Client: What surface of the target does this nanobody cover?

Consultant: It covers a loop and the neighbouring strands of a peptidase A2 domain-containing protein from Bacillota. All structures and binding changes here come from a model's predictions of the interface, not from measurement.

Client: I number each chain sequentially, without an antibody numbering scheme.

The target is: MNLKLKYGLPFTTVVLTHKGKSLSFDNFLIDTGSASTIIAAEIAVELGLGPEPLDVIRKIRGVGGTEYVYEKHISKIQLGTKKLTQFKIQIGDMDYGFEIDGILGMDYLMKSKVVIDLENMILV

The starting binder is: QLQLVESGGGLVQAGGSLRLSCTASGSTYQMGWFRQGPGKEREFVAYIDLIFSIIYYADSVKGRFTISRDNAKNTLYLQMNSLKSEDTAVYYCAAQDADVDGKYVWGKGTRVTVSS

Predicted structure:
């Protein structure tokens, strides 16, 4: 699985599936500094993961202070051959000053057991 | 401890209007209205997400009900127009407490009866 360097940061392609709808997104940031996997609100809505009454909103710390997300369980999140199902994700605004579809955080990276190879710019 | 106080319920003729109010005792992330009719399960009516600024309506009330909030008074409103007999229910206010992560609080409810 290839990493692409954008703005000095490692990006990869992720396939998201929810209730039978599957879409591929190229602007997922690999972020070992985030405990949680977060996707942009606009792509969440496209997948039918928009906010619903009684969804949990959480306050998280981010760049520039406190930020807010809502939580959903996505049917499947896939990085190459590495698949996780019924995975808890956070959904929020991605105002990073550049195009970003989401962040693969430590929760996904550890559970999927990926190896990040920055020398060769690949995920194994 | 977040508390919600509803008011504005009553008896109204079909085609009439009522306005429900819900005052919260503390900060909330989101607030909404649910209802439970006779012999029915509790159902979603209308909802405001105060963090992401999103408003939702159940299909059965779209165009007839309007949800709004007065942030200074910490009060949620539900304007109900063109009321029908099937709108008869106990209406509950619900809110997520901003100070207790993940916790939802429910009001005691206010009864709306729509007569033909």

Does the variant with Q30N, Y47L and I51E show enhanced affinity over the start?

Consultant: No, predicted affinity is greatly diminished. At the start, binder Q30 hydrogen-bonds to the backbone of target D55 and touches target I57, binder Y47 rests on target P53, and binder I51 lies against target I57 and Y68. The variant cannot be placed reliably. A charge beside that hydrophobic pair may be costly, but the three effects cannot be separated.

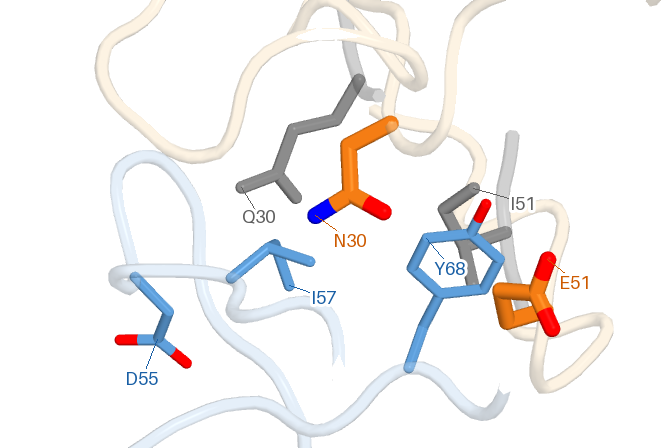
Q30N and I51E near target D55, I57 and Y68, with old side chains gray, new ones orange and target residues blue. The close-ups each come from a single predicted structure, whose polar contacts are dashed; the text follows the consensus of the predictions, so the two can differ.

Client: Where does D101P stand relative to the running best?

Consultant: Behind it in predicted binding. Binder D101 forms a salt bridge with target R58, while the variant's pose is uncertain. Proline removes the charge and constrains the backbone, which may distort this binder loop.

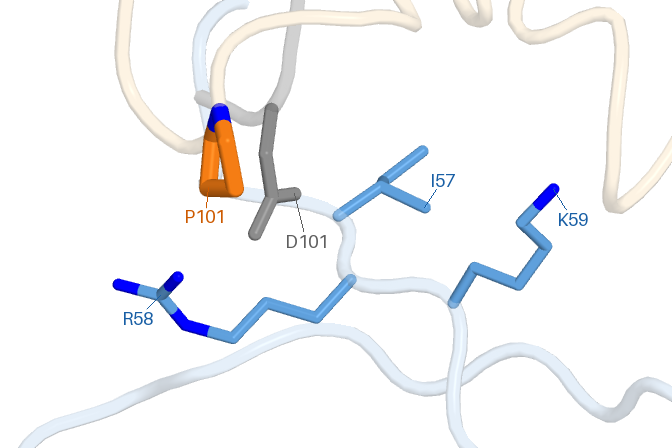
D101P beside target I57, R58 and K59.

Client: Would Q96W be a gain or a loss for binding?

Consultant: A large predicted loss. Binder Q96 lies against target I57 and hydrogen-bonds to its backbone. With tryptophan, no dependable binding arrangement emerges, perhaps because the bulky ring cannot fit where the slender amide does.

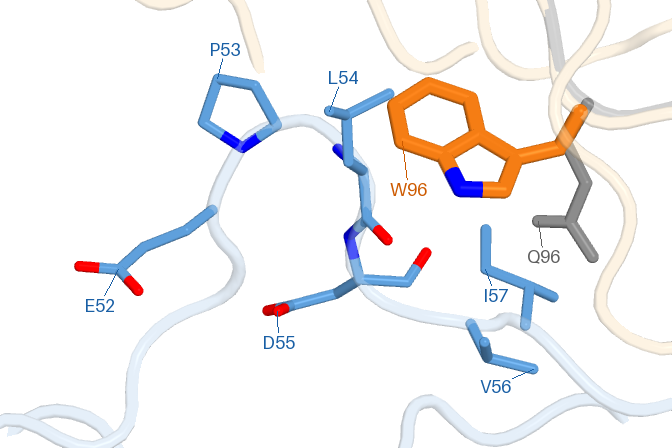
Q96W laid onto the earlier design's pose, with target E52 through I57.

Client: Give a verdict on Y29E, Y47M and D101K together: tighter, looser or the same?

Consultant: Much looser, as modelled. The original residues meet target I57 and Y68, P53, and R58, respectively, but their replacements cannot be located with confidence. Glutamate may suit the hydrophobic patch poorly and lysine may repel target R58, though no single replacement can be blamed.

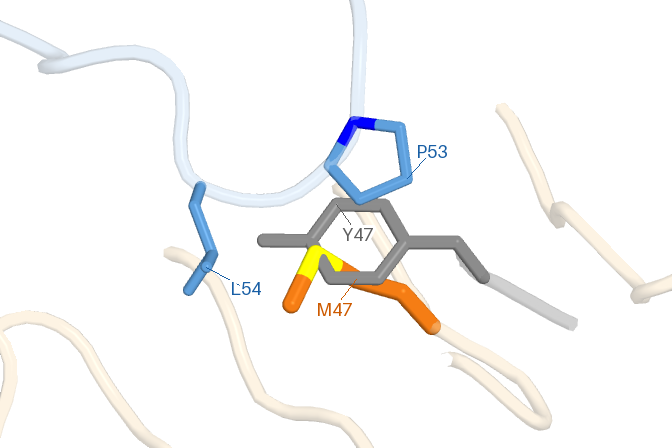
Y47M beside target P53 and L54.

Client: Do Q30W, I54N and Q96L make the association less stable?

Consultant: Yes, it is predicted to be far less stable. Binder I54 touches target P51, and the two glutamines bond to the backbone of target D55 and I57. The variant has no trustworthy pose. Losing both amides is a plausible cause, though not an isolated one. The start remains the running best.

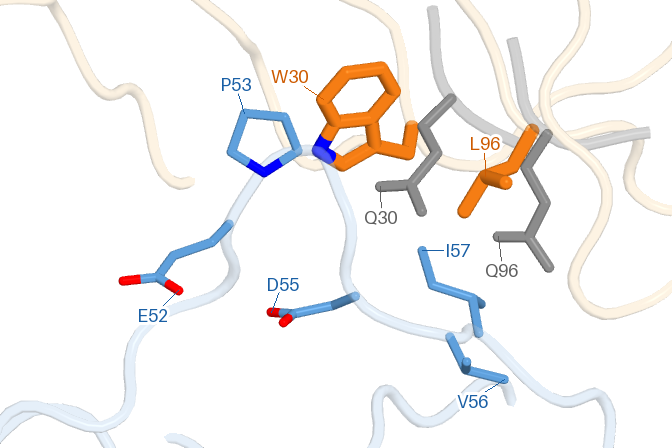
Q30W and Q96L with target E52, P53, D55, V56 and I57.

Client: Does Y56N show enhanced affinity over the running best?

Consultant: Yes, predicted affinity is enhanced, and Y56N is carried forward. Binder Y56 touches target P51 and bonds to its backbone, whereas asparagine makes no lasting contact. Elsewhere, binder Q96 picks up target V56. The binder may settle differently, but the local contacts do not explain the gain.

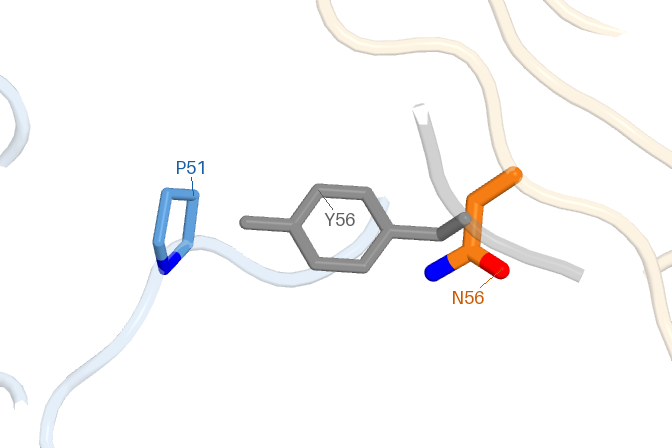
Y56N beside target P51.

Client: Where does F52M stand against this new running best?

Consultant: Behind it, by prediction. Binder F52 spans target I57, Y68, V69 and Y70, while methionine reaches only Y70. A broad aromatic ring seems to cover these strands better than a flexible chain does.

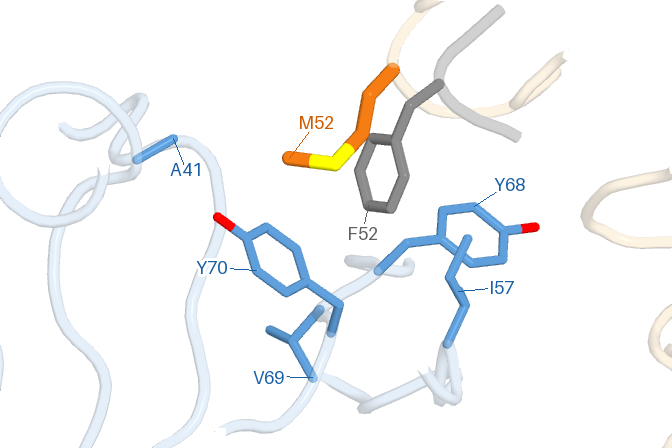
F52M with target A41, I57, Y68, V69 and Y70.

Client: Is Y47V a gain or a loss?

Consultant: A large computed loss. Binder Y47 rests against target E52 and P53, and the valine variant finds no convincing position. Valine is hydrophobic too, but may be too short to reach the target loop.

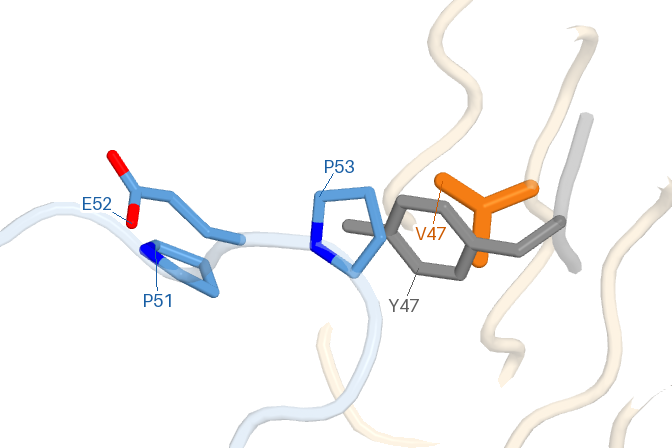
Y47V beside target P51, E52 and P53.

Client: What is the verdict on Q96E: tighter, looser or the same?

Consultant: Much looser in the prediction. Binder Q96 touches target V56 and I57 and bonds to the latter's backbone; with glutamate, the docking becomes unreliable. The shapes are similar, but glutamate lacks the amide's hydrogen-bond donor and may bury an unpaired charge.

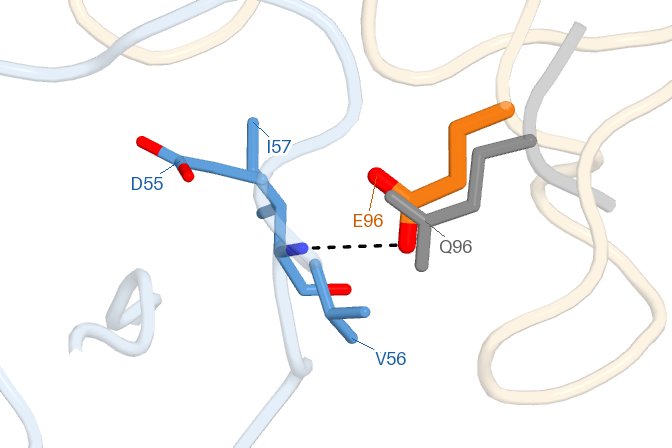
Q96E beside target D55, V56 and I57.

Client: Do L50F, N56Y and Y104H together make the association less stable?

Consultant: No, the modelled association becomes more stable, and all three enter the running best. Binder Y104 touches target L54 and bonds to the backbone of target D55; histidine bonds instead to the backbone of target L54 and contacts both L54 and V56. The restored binder Y56 regains its backbone bond to target P51 and lies along P51, E52 and P53, while binder Y47 loses target E52. Binder position 50 has no consistent contact before or after. The credit belongs to the set.

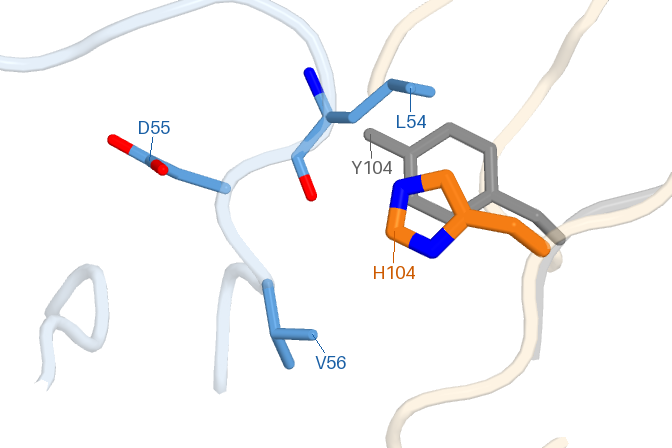
Y104H beside target L54, D55 and V56.

Client: Does Q30L enhance affinity?

Consultant: No, expected affinity is greatly diminished. Binder Q30 bonds to the backbone of target D55 and touches target I57, while the leucine variant cannot be confidently positioned. Leucine's side chain cannot form that hydrogen bond, which probably matters.

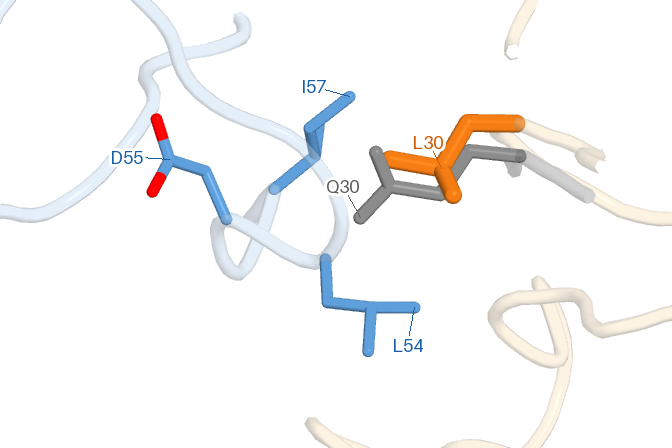
Q30L with target L54, D55 and I57.

Client: Where does Q30I stand relative to the running best?

Consultant: Far behind in predicted binding. Isoleucine only grazes target D55 and I57, without the hydrogen bond, and binder Y56 loses target E52 and P53. Together with Q30L, this suggests that hydrophobic bulk cannot substitute for the amide.

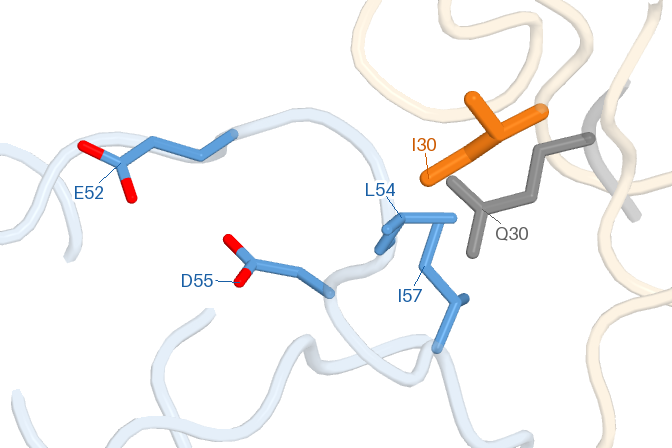
Q30I with target E52, L54, D55 and I57.

Client: Would D101Q be a gain or a loss?

Consultant: Neither, as computed, so binder D101 stays. Glutamine gives up the salt bridge with target R58, but lies against R58 and K59 and bonds to the backbone of K59. These contacts may compensate, suggesting that proline's earlier setback involves more than lost charge.

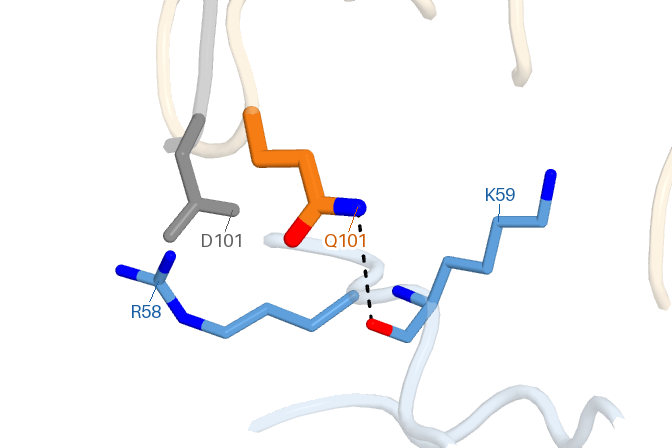
D101Q beside target R58 and K59.

Client: Is binding tighter, looser or the same with Y47W?

Consultant: Tighter, by prediction, and it joins the running best. Both rings rest on target P53 and L54. The larger indole may cover them more fully, though the unchanged partners do not establish a reason.

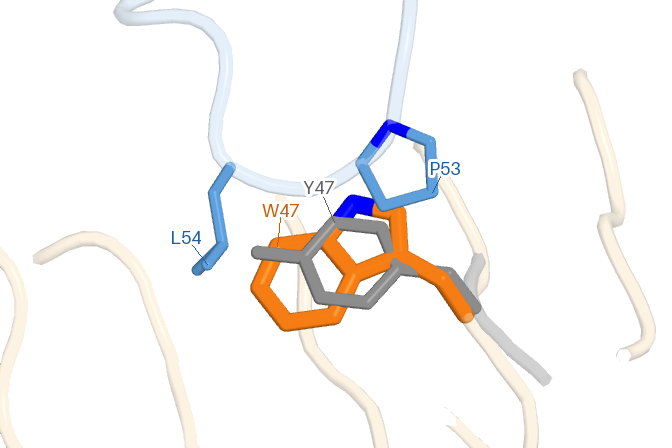
Y47W beside target P53 and L54.

Client: Does Y56N make the association less stable in this background?

Consultant: Yes, predicted stability falls, so binder Y56 stays. Tyrosine bonds to the backbone of target P51 and covers P51 through P53, whereas asparagine merely brushes P51 and P53. The same replacement is favored in the starting binder, where tyrosine reaches only P51. Its value apparently depends on the surrounding design, with more to lose here.

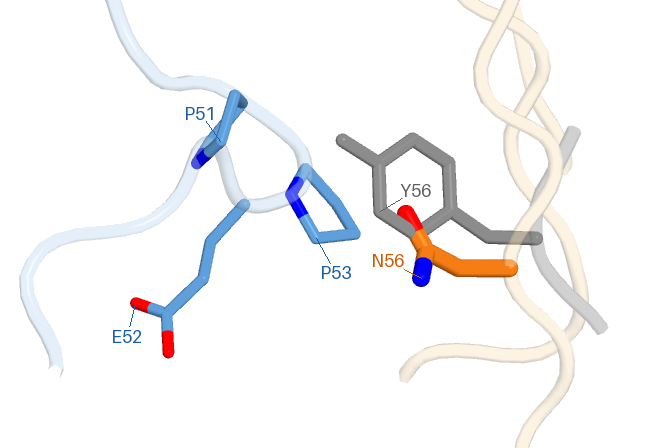
Y56N beside target P51, E52 and P53.

Client: Where does W47L stand against the running best?

Consultant: Level with it in modelled binding, and tryptophan is retained. Leucine keeps the contacts with target P53 and L54. Meanwhile binder Q30 leaves target I57, touches target L54 and bonds to its backbone. An aromatic ring therefore seems optional here, and leucine may have the reach that valine lacks, although their backgrounds differ.

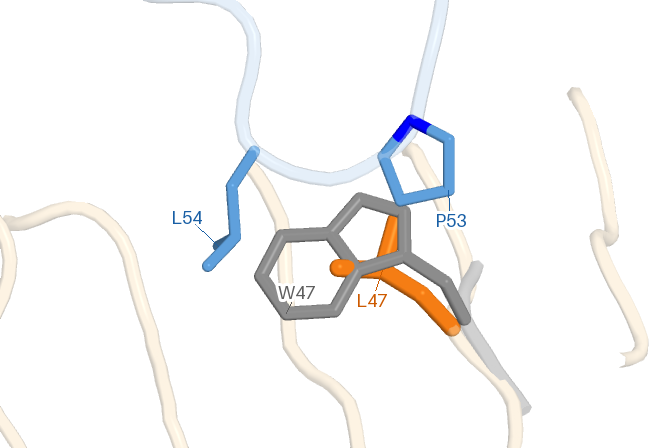
W47L beside target P53 and L54.

Client: Would Y56F be a gain or a loss?

Consultant: Neither one in the prediction, so tyrosine stays. Phenylalanine loses the hydrogen bond to target P51 but still lies along P51, E52 and P53. In this background, the ring appears to matter more than the hydroxyl.

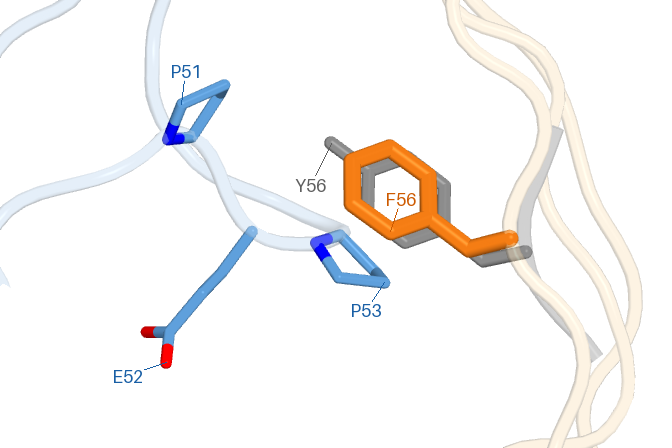
Y56F beside target P51, E52 and P53.

Client: Which design is best overall?

Consultant: The one carrying Y47W, L50F and Y104H, with binder position 56 back at its original tyrosine. It is predicted to bind far better than the start, with a confidently modelled interface.

Its sequence is: QLQLVESGGGLVQAGGSLRLSCTASGSTYQMGWFRQGPGKEREFVAWIDFIFSIIYYADSVKGRFTISRDNAKNTLYLQMNSLKSEDTAVYYCAAQDADVDGKHVWGKGTRVTVSS

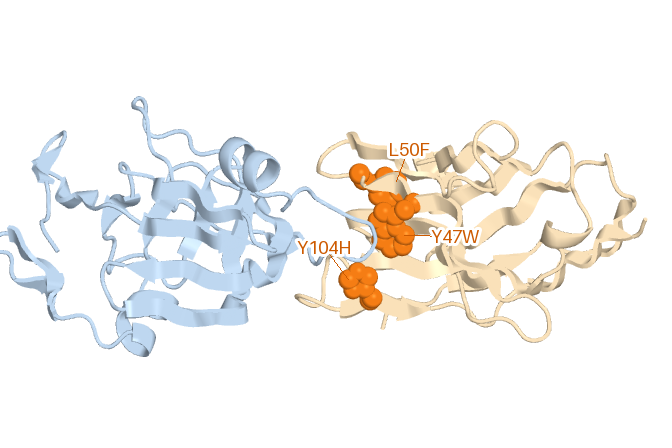
The whole final complex, with the target pale blue, the binder pale orange and the side chains that differ from the start as orange spheres.

Client: What does this target want from a binder?

Consultant: The predictions favor hydrogen bonds to its exposed backbone, surrounded by hydrophobic packing. Binder Q30 and Q96 supply such bonds to target D55 and I57, and every variant replacing either fares much worse.

Along the target loop, they favor tryptophan or leucine at binder position 47, over target P53 and L54, and, in the final background, an aromatic ring at binder position 56. Binder H104 and F50 are supported only as a set with Y56. On the target strands, binder F52 is preferred to methionine. Binder Y29 and I51 cover target I57 and Y68, though neither is varied alone. Binder position 101 accepts aspartate or glutamine beside target R58.

On the binder, the predictions argue against leucine or isoleucine at 30, tryptophan or glutamate at 96, valine at 47 and proline at 101. They also favor judging a replacement afresh once the design around it changes, as Y56N shows.